The target was a bacterial DUF4180 domain-containing protein, or possibly one domain of it: MTDQTRDIHGVRVLVFNAQGDKLVGERDANIFLSAIWEHEATLAVIPVSRLGDDFLDLRTRIAGEVIQKFVNYQVRLVILGDISAWTSTSKALRDFVYETNRGGSLWFVNDLPELDQKLSAAG

The starting design was an 88-residue minibinder: SGLDFRHVERLIRALERKGTPTAKENARLLKRYRERARRSPPSRTRAGYIRAMINIIKKLMKKAKDDDELFRMLFEALRELMRLLAEQ

Computed backbone of the complex, before any changes:
Amino acid sequence: MTDQTRDIHGVRVLVFNAQGDKLVGERDANIFLSAIWEHEATLAVIPVSRLGDDFLDLRTRIAGEVIQKFVNYQVRLVILGDISAWTSTSKALRDFVYETNRGGSLWFVNDLPELDQKLSAAG
Amino acid sequence: SGLDFRHVERLIRALERKGTPTAKENARLLKRYRERARRSPPSRTRAGYIRAMINIIKKLMKKAKDDDELFRMLFEALRELMRLLAEQ
Repeated sequence: MTDQTRDIHGVRVLVFNAQGDKLVGERDANIFLSAIWEHEATLAVIPVSRLGDDFLDLRTRIAGEVIQKFVNYQVRLVILGDISAWTSTSKALRDFVYETNRGGSLWFVNDLPELDQKLSAAG
Repeated sequence: SGLDFRHVERLIRALERKGTPTAKENARLLKRYRERARRSPPSRTRAGYIRAMINIIKKLMKKAKDDDELFRMLFEALRELMRLLAEQ
């Protein structure tokens, strides 16, 4: 199984395989960023299964550091999949997801059709 | 004229300072393609030399995952080359 490129509303997207190295912290982002540039993509879709256990724990600041790195490298970040296990027990995370989905640097989507809709509305 | 390789040149110096055989080989290749590009008029041939440098840098980025400083320099050089390529 390999990562898959897609062109969605004029955006070259790299959809990462559900299996592979985990995004545990900011340093692991280079693995994903190198793949992005290999495929000449500008948007990374990372399945929830690729996130380290503490990624969605806002107290660790891991998500913020990773977002900043992706912004610095001019790559938009999308987390793909169901995160209700985390959002059901954290108001801070629910608020964070709401705010970031209104921006352009990080989106949380449940599936690829939802990403398609967000990219269509954005451009 | 106007080919500004500022970030590629910084990258070449960083690879030379690293000093491993692989880093030295990649620095030599980048220098060779940079010179070929400089000597070429705007053309598919010049674009080819710029693409060759881009390909070298992409391979280096895969190997530099654990070296943030080098990874950033590779990205800056890649962005520079992609801009130059778009101008061809």

The site comprised target residues N30, I31, L33, S34, W37, E38, K69, N72 and Y73 in helices, and E40 and Q74 in loops. The binder faced it with helices 3 and 4 and the loop between them. All structures and binding outcomes here were predicted by computer, and none was measured. Each round made substitutions in the best binder so far, termed the parent, and was compared with it.

Round 1 combined P42S+K62R+D68E+R79V. Loop residue P42 had no steady target contact, K62 in helix 3 lay against target E38, and R79 in helix 4 against target Q74. D68, also in helix 4, hydrogen-bonded to target N30 and formed a salt bridge with target K69. The predicted effect was negative, and the parent was kept. The variant could not be placed reliably, leaving the cause unresolved.

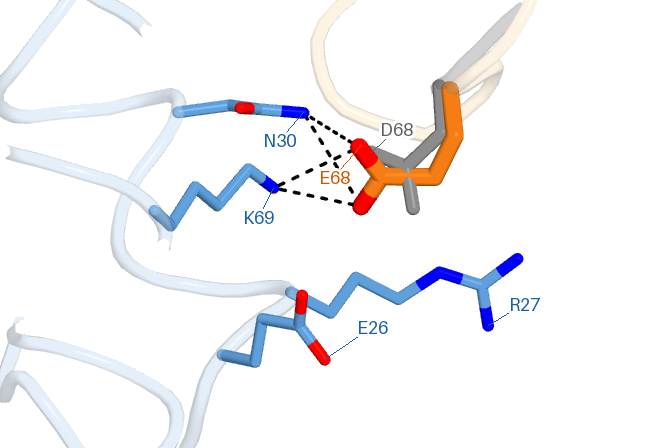
D68E near target E26, R27, N30 and K69, with the old side chain in gray, the new in orange and target residues in blue. Only one of the repeated predictions is pictured each time, with dashes for its possible hydrogen bonds; the discussion ignores those that don't recur across predictions.

Round 2 tested M61F in helix 3, where methionine rested on target W37. The predicted effect was positive, and the variant became the parent. F61 touched both S34 and W37 of the target. Binder K58 and F71 gained contact with target E38 and W37, respectively, while binder K65 lost its packing against target N30. A rigid, flat ring probably covered the surface beside the tryptophan better than a flexible chain.

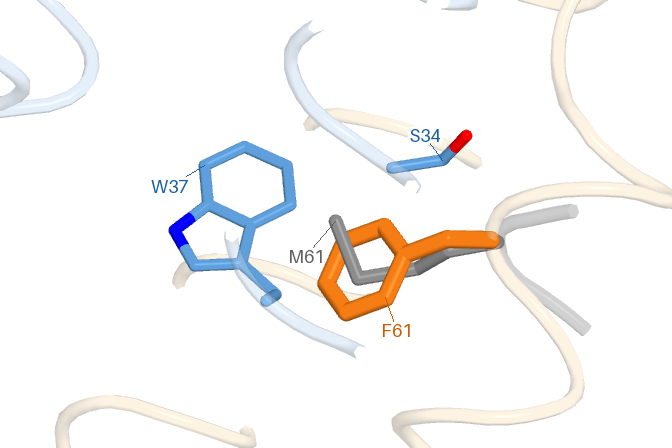
M61F with target S34 and W37.

In round 3, K62R+R72V+R79F replaced a salt-bridge partner of target E38 and two helix 4 arginines, R72 lying against target Y73 and R79 grazing target Q74. The set had a strongly negative predicted effect and was discarded. No dependable binding geometry emerged to show which substitution mattered.

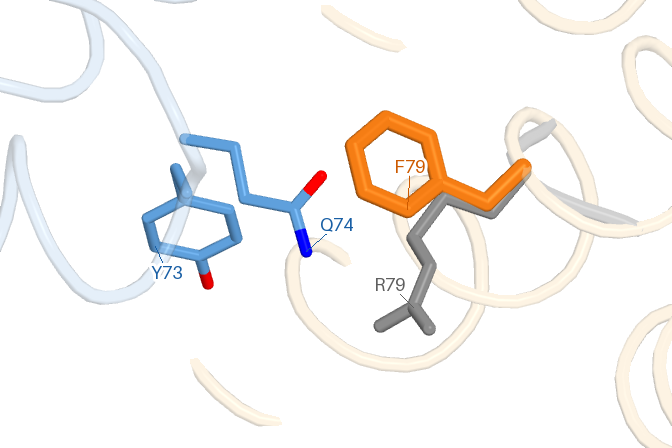
R79F near target Y73 and Q74, with the variant superimposed on the parent's pose.

Round 4 made R72F alone, again replacing the arginine beside target Y73. The predicted effect was essentially neutral, so the parent stayed. F72 lay against Y73 and made a backbone hydrogen bond with it, but binder F71 lost contact with target W37. The position apparently did not require a positive charge.

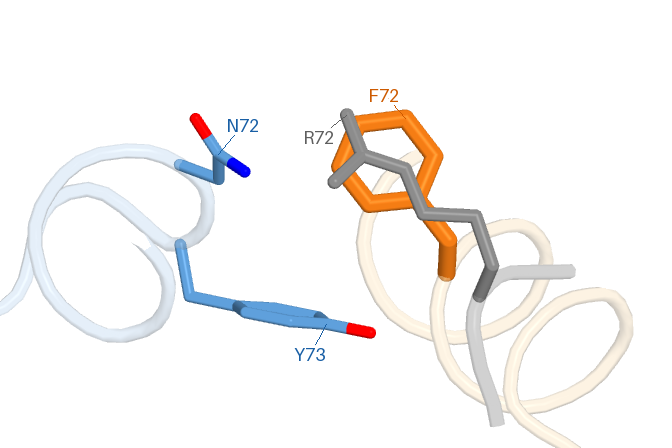
R72F with target N72 and Y73.

Round 5 introduced F71L in helix 4, whose phenylalanine contacted target N30, L33, S34, W37 and Y73. With a strongly negative predicted effect, it was not retained. Leucine reached only N30 and Y73. Hydrophobicity alone seemed insufficient, the smaller side chain failing to span the surface that the ring had covered.

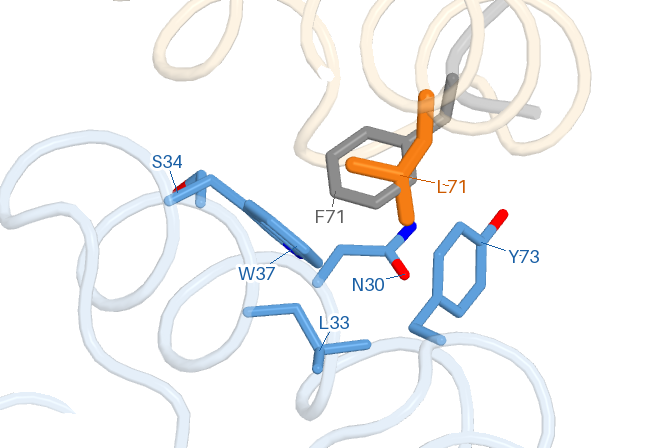
F71L among target N30, L33, S34, W37 and Y73.

F61I, in round 6, replaced the ring lying against target S34 and W37. Its predicted effect was strongly negative, and F61 remained. Isoleucine kept S34 but lost W37. Although binder K62 gained packing against target E38, the salt bridge from binder R51 to target E40 disappeared, as did contacts from binder R72 and F75 to target Y73 and Q74, respectively. A short, β-branched side chain probably lacked the reach to W37 that methionine and phenylalanine shared.

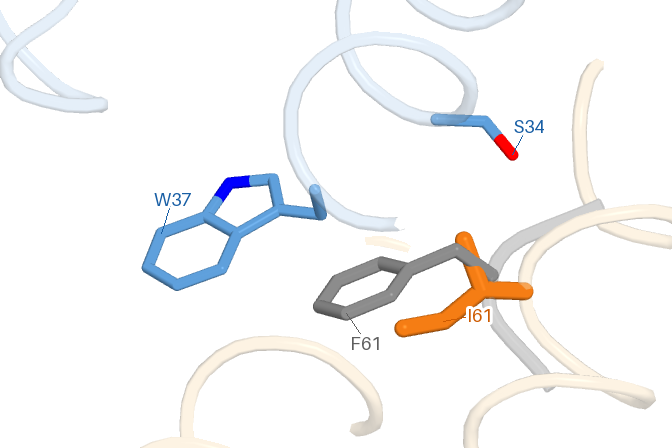
F61I with target S34 and W37.

Round 7 joined R32E+R72F+L78F. R32 in helix 2 had no steady target contact, while R72 and L78 in helix 4 touched target Y73 and W37, respectively. The predicted effect was strongly positive, and all three were carried forward. E32 stayed clear of the target, F72 behaved as in round 4, and F78 lay against W37; binder M82 also gained contact with target E40. Since R72F alone had been neutral, the gain presumably involved the other substitutions. A second ring beside W37 was a plausible cause, but L78F was not tested alone.

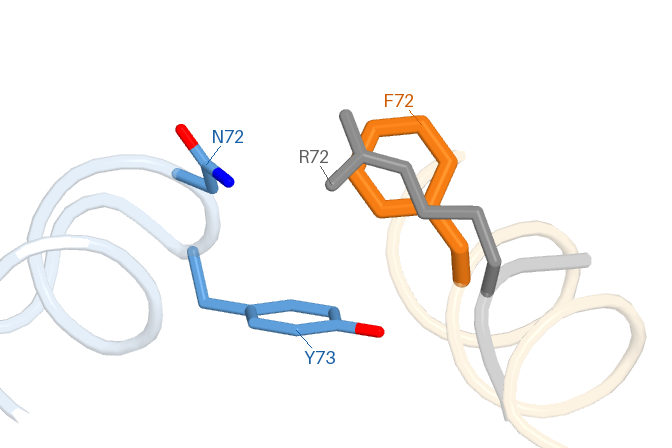
R72F beside target N72 and Y73.

Round 8 altered helix 4 with F71M+F75A+R79L+M82I. F71 had touched target N30, L33, W37 and Y73, and F75 target W37, Y73 and Q74. R79 had hydrogen-bonded to target Q74, and M82 had met target E40. The parent was retained, as the predicted effect was strongly negative. The variant's placement was uncertain, though removing two rings and a hydrogen-bond donor together may have stripped too much from this face.

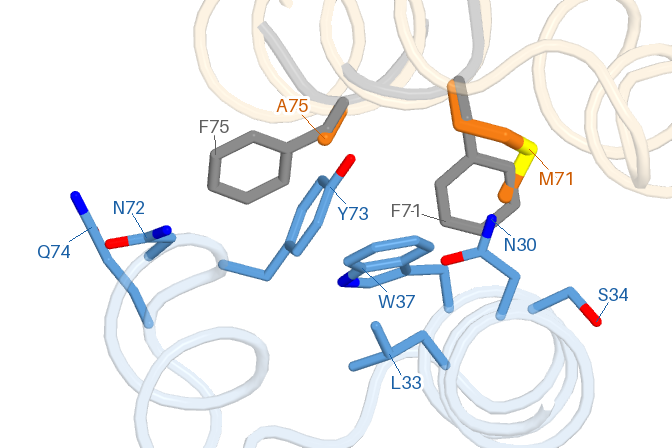
F71M and F75A near target N30, L33, S34, W37, Y73 and Q74, with the variant superimposed on the parent's pose.

Round 9 tested K58M+F61A+F71Y. K58 in helix 3 lay against target E38, hydrogen-bonded to its backbone and formed a salt bridge with target E40. F61 covered target S34 and W37, and F71 the patch from target N30 to Y73. Here the predicted effect was strongly negative, and the set was dropped. Without a reliable bound arrangement, the lost charge, the truncated side chain and the added hydroxyl all remained possible causes.

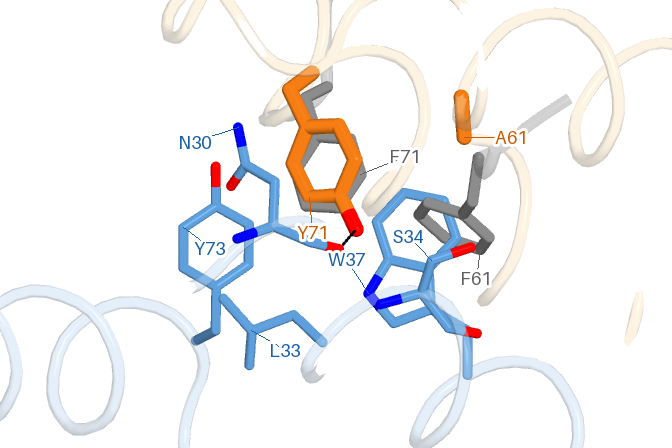
F71Y and F61A with target N30, L33, S34, W37 and Y73.

In round 10, the substitutions were K58L+K65Y+F72V+F78Y. K58 engaged target E38 and E40, and loop residue K65 made a backbone hydrogen bond with target N30. F72 and F78 lay against target Y73 and W37, respectively. The predicted effect proved strongly negative, leaving the parent unchanged.

Y65 kept the backbone bond, touched target N30, I31 and S34, and hydrogen-bonded to S34. New salt bridges linked binder K62 and D68 to target E38 and R27, respectively, and Y78 still met W37. However, L58 traded the acidic partners for W37, V72 only brushed Y73, and binder M82 lost target E40. These losses may have outweighed the added contacts.

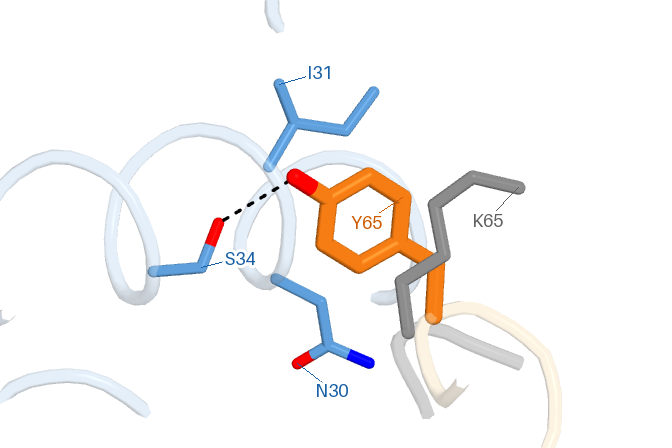
K65Y with target N30, I31 and S34.

Round 11 combined M53Q+K63V+K65L+M73L. Binder M53 and K63 in helix 3 and M73 in helix 4 had no steady target contacts, whereas K65 made its backbone hydrogen bond with target N30. A positive predicted effect made this variant the new parent. L65 preserved the bond and nestled against target N30 and I31, while the other three stayed off the interface. Binder K58 added packing against target E40, and binder K62 formed a salt bridge with target E38. Leucine plausibly suited the nonpolar I31, although indirect effects of the other substitutions could not be excluded.

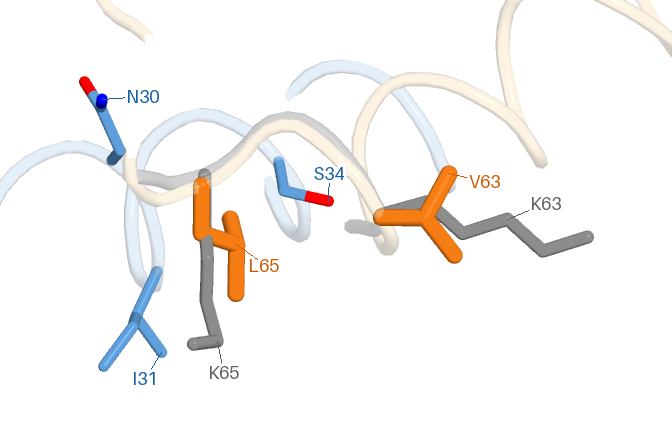
K65L and K63V, shown with target N30, I31 and S34.

Round 12 examined F71H, at the ring contacting target N30, L33, S34, W37 and Y73. The predicted effect was strongly negative, so phenylalanine stayed. Histidine hydrogen-bonded to S34 and Y73 and still touched N30 and Y73, but lost L33 and W37, as leucine had. Binder F72 gained contact with target N72, while binder K58 and M82 no longer packed against target E40. Hydrogen bonds from a smaller, polar ring apparently could not replace broad nonpolar coverage.

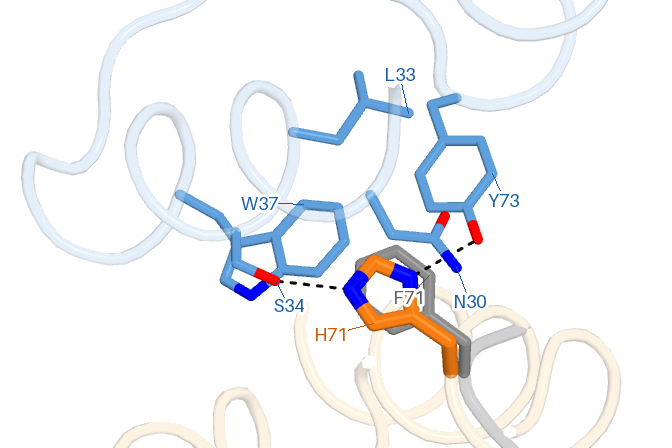
F71H among target N30, L33, S34, W37 and Y73.

Round 13 made F71R+F72Y+F78Y+R79N in helix 4. The phenylalanines had together covered target N30, L33, S34, W37 and Y73, and R79 had hydrogen-bonded to target Q74. This combination was set aside after a strongly negative predicted effect. Its position on the target was poorly defined. A charge against the largely nonpolar patch at L33 and W37 was one possible cause, though it was not isolated.

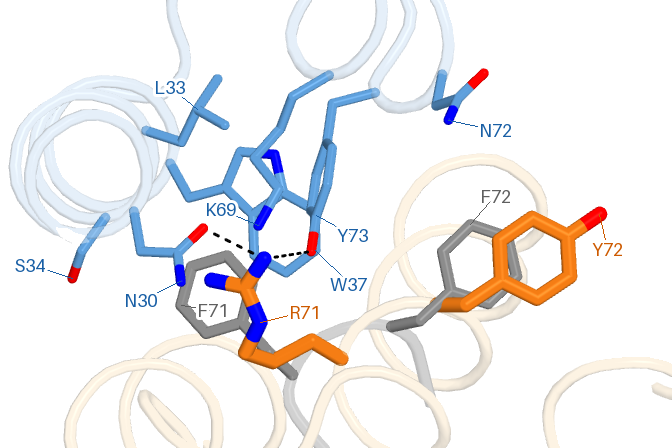
F71R and F72Y with target N30, L33, S34, W37, K69, N72 and Y73.

F61M+F71L+F72Y+R79L followed in round 14. F61 and F71 shared target S34 and W37, with F71 also reaching N30, L33 and Y73; F72 met target Y73, and R79 target Q74. The predicted effect was strongly negative, and none was adopted. No trustworthy complex was obtained, but the result agreed with rounds 2 and 5, which had favored phenylalanine over methionine at 61 and over leucine at 71.

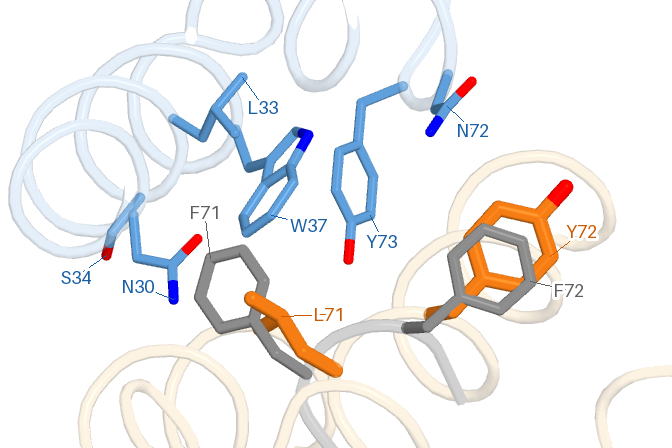
F71L and F72Y with target N30, L33, S34, W37, N72 and Y73.

Round 15 enlarged a helix 4 ring with F75W, where phenylalanine touched target W37, Y73 and Q74. The predicted effect was negligible, and the parent was kept. Tryptophan preserved these contacts and added a hydrogen bond to the Y73 backbone. There seemed to be room for the larger ring, but the extra bond brought no evident advantage.

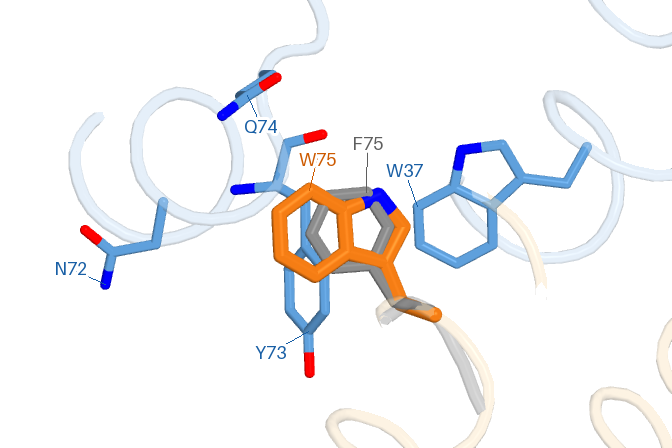
F75W with target W37, N72, Y73 and Q74.

Round 16 made the same exchange one helical turn along, F78W, at a residue lying against target W37. Its predicted effect was strongly negative, and F78 was retained. W78 still touched W37, and the only loss was the packing of binder K58 against target E40. The contacts did little to explain so large a drop, although the bulkier ring may have fitted poorly.

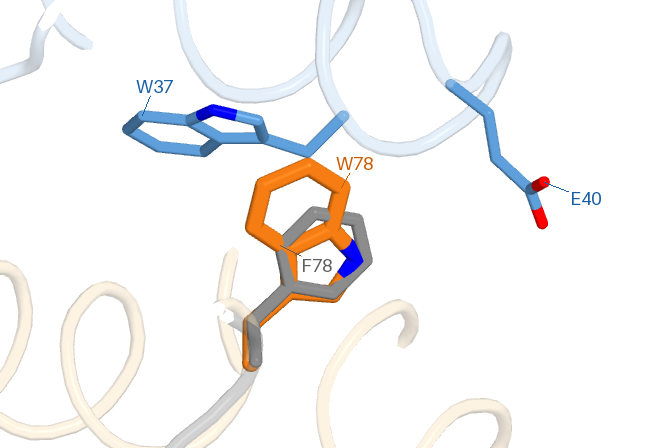
F78W with target W37 and E40.

Round 17 tested K58I+D68S+F71L. K58 had engaged target E38 and E40, D68 target N30 and K69, and F71 the patch including target L33 and W37. Given a strongly negative predicted effect, the parent stood. The variant could not be positioned with confidence. F71L had been unfavorable alone, so the cost of removing the two charges could not be judged.

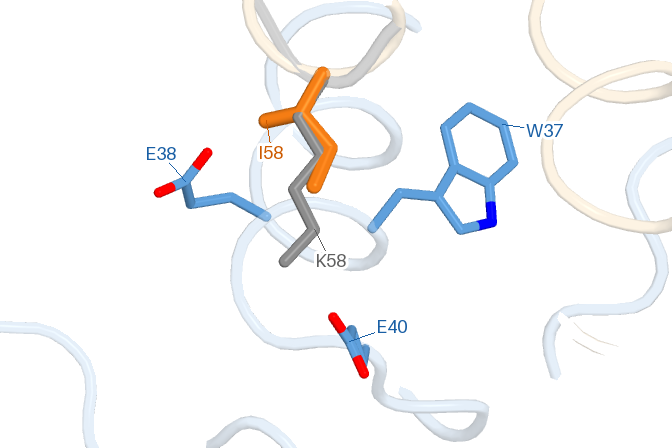
K58I near target W37, E38 and E40, with the variant superimposed on the parent's pose.

In round 18, K58F+F61M+F72Y+F78S replaced the lysine bound to target E38 and E40 and the rings contacting target S34, W37 and Y73. The predicted effect was strongly negative, and the variant was not taken forward. F58, M61 and S78 all touched W37, with S78 also hydrogen-bonding to it. Yet F58 lacked the acidic partners, M61 lost S34, Y72 met Y73 without the backbone bond, and binder F75 lost target Q74. Contact with W37 apparently could not make up for losses around it.

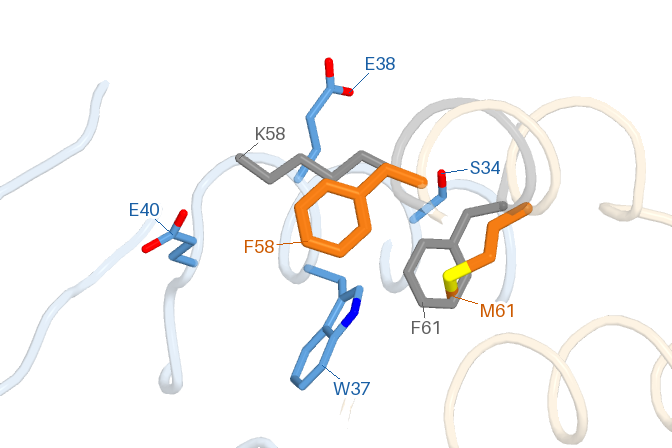
K58F and F61M with target S34, W37, E38 and E40.

The best design was therefore that of round 11, carrying R32E+M53Q+M61F+K63V+K65L+R72F+M73L+L78F. Its interface was modelled with confidence, and its predicted binding was far better than that of the starting design.

Its sequence was: SGLDFRHVERLIRALERKGTPTAKENARLLKEYRERARRSPPSRTRAGYIRAQINIIKKLFKVALDDDELFFLLFEAFRELMRLLAEQ

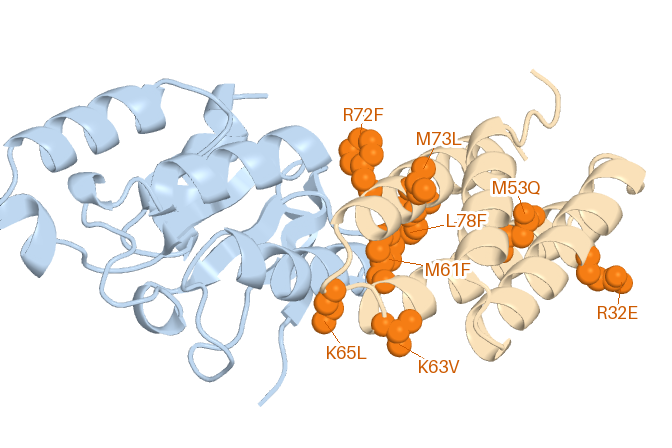
The whole final complex, with the target in pale blue, the binder in pale orange and side chains that differ from the start as orange spheres.

Overall, the predictions favored aromatic binder residues around target W37 and Y73, bordered by polar contacts. The clearest preferences were for phenylalanine at 71, spanning target N30, L33, S34, W37 and Y73, and at 61, covering S34 and W37. Position 75 accepted phenylalanine or tryptophan, whereas 78 favored phenylalanine over tryptophan. At 72, arginine and phenylalanine performed alike when compared directly, and leucine at 65 accompanied a gain while contacting target I31.

At the border, the favored design paired binder R51 and K58 with target E40, K62 with target E38, D68 with target N30 and K69, and R79 with target Q74. Every variant that replaced K58, K62, D68 or R79 fared worse, but always alongside other substitutions, so keeping them was prudent rather than shown to be necessary. The predictions argued most directly against smaller or more polar side chains at 71, isoleucine at 61 and tryptophan at 78, and gave no support for trading nonpolar coverage for extra hydrogen bonds.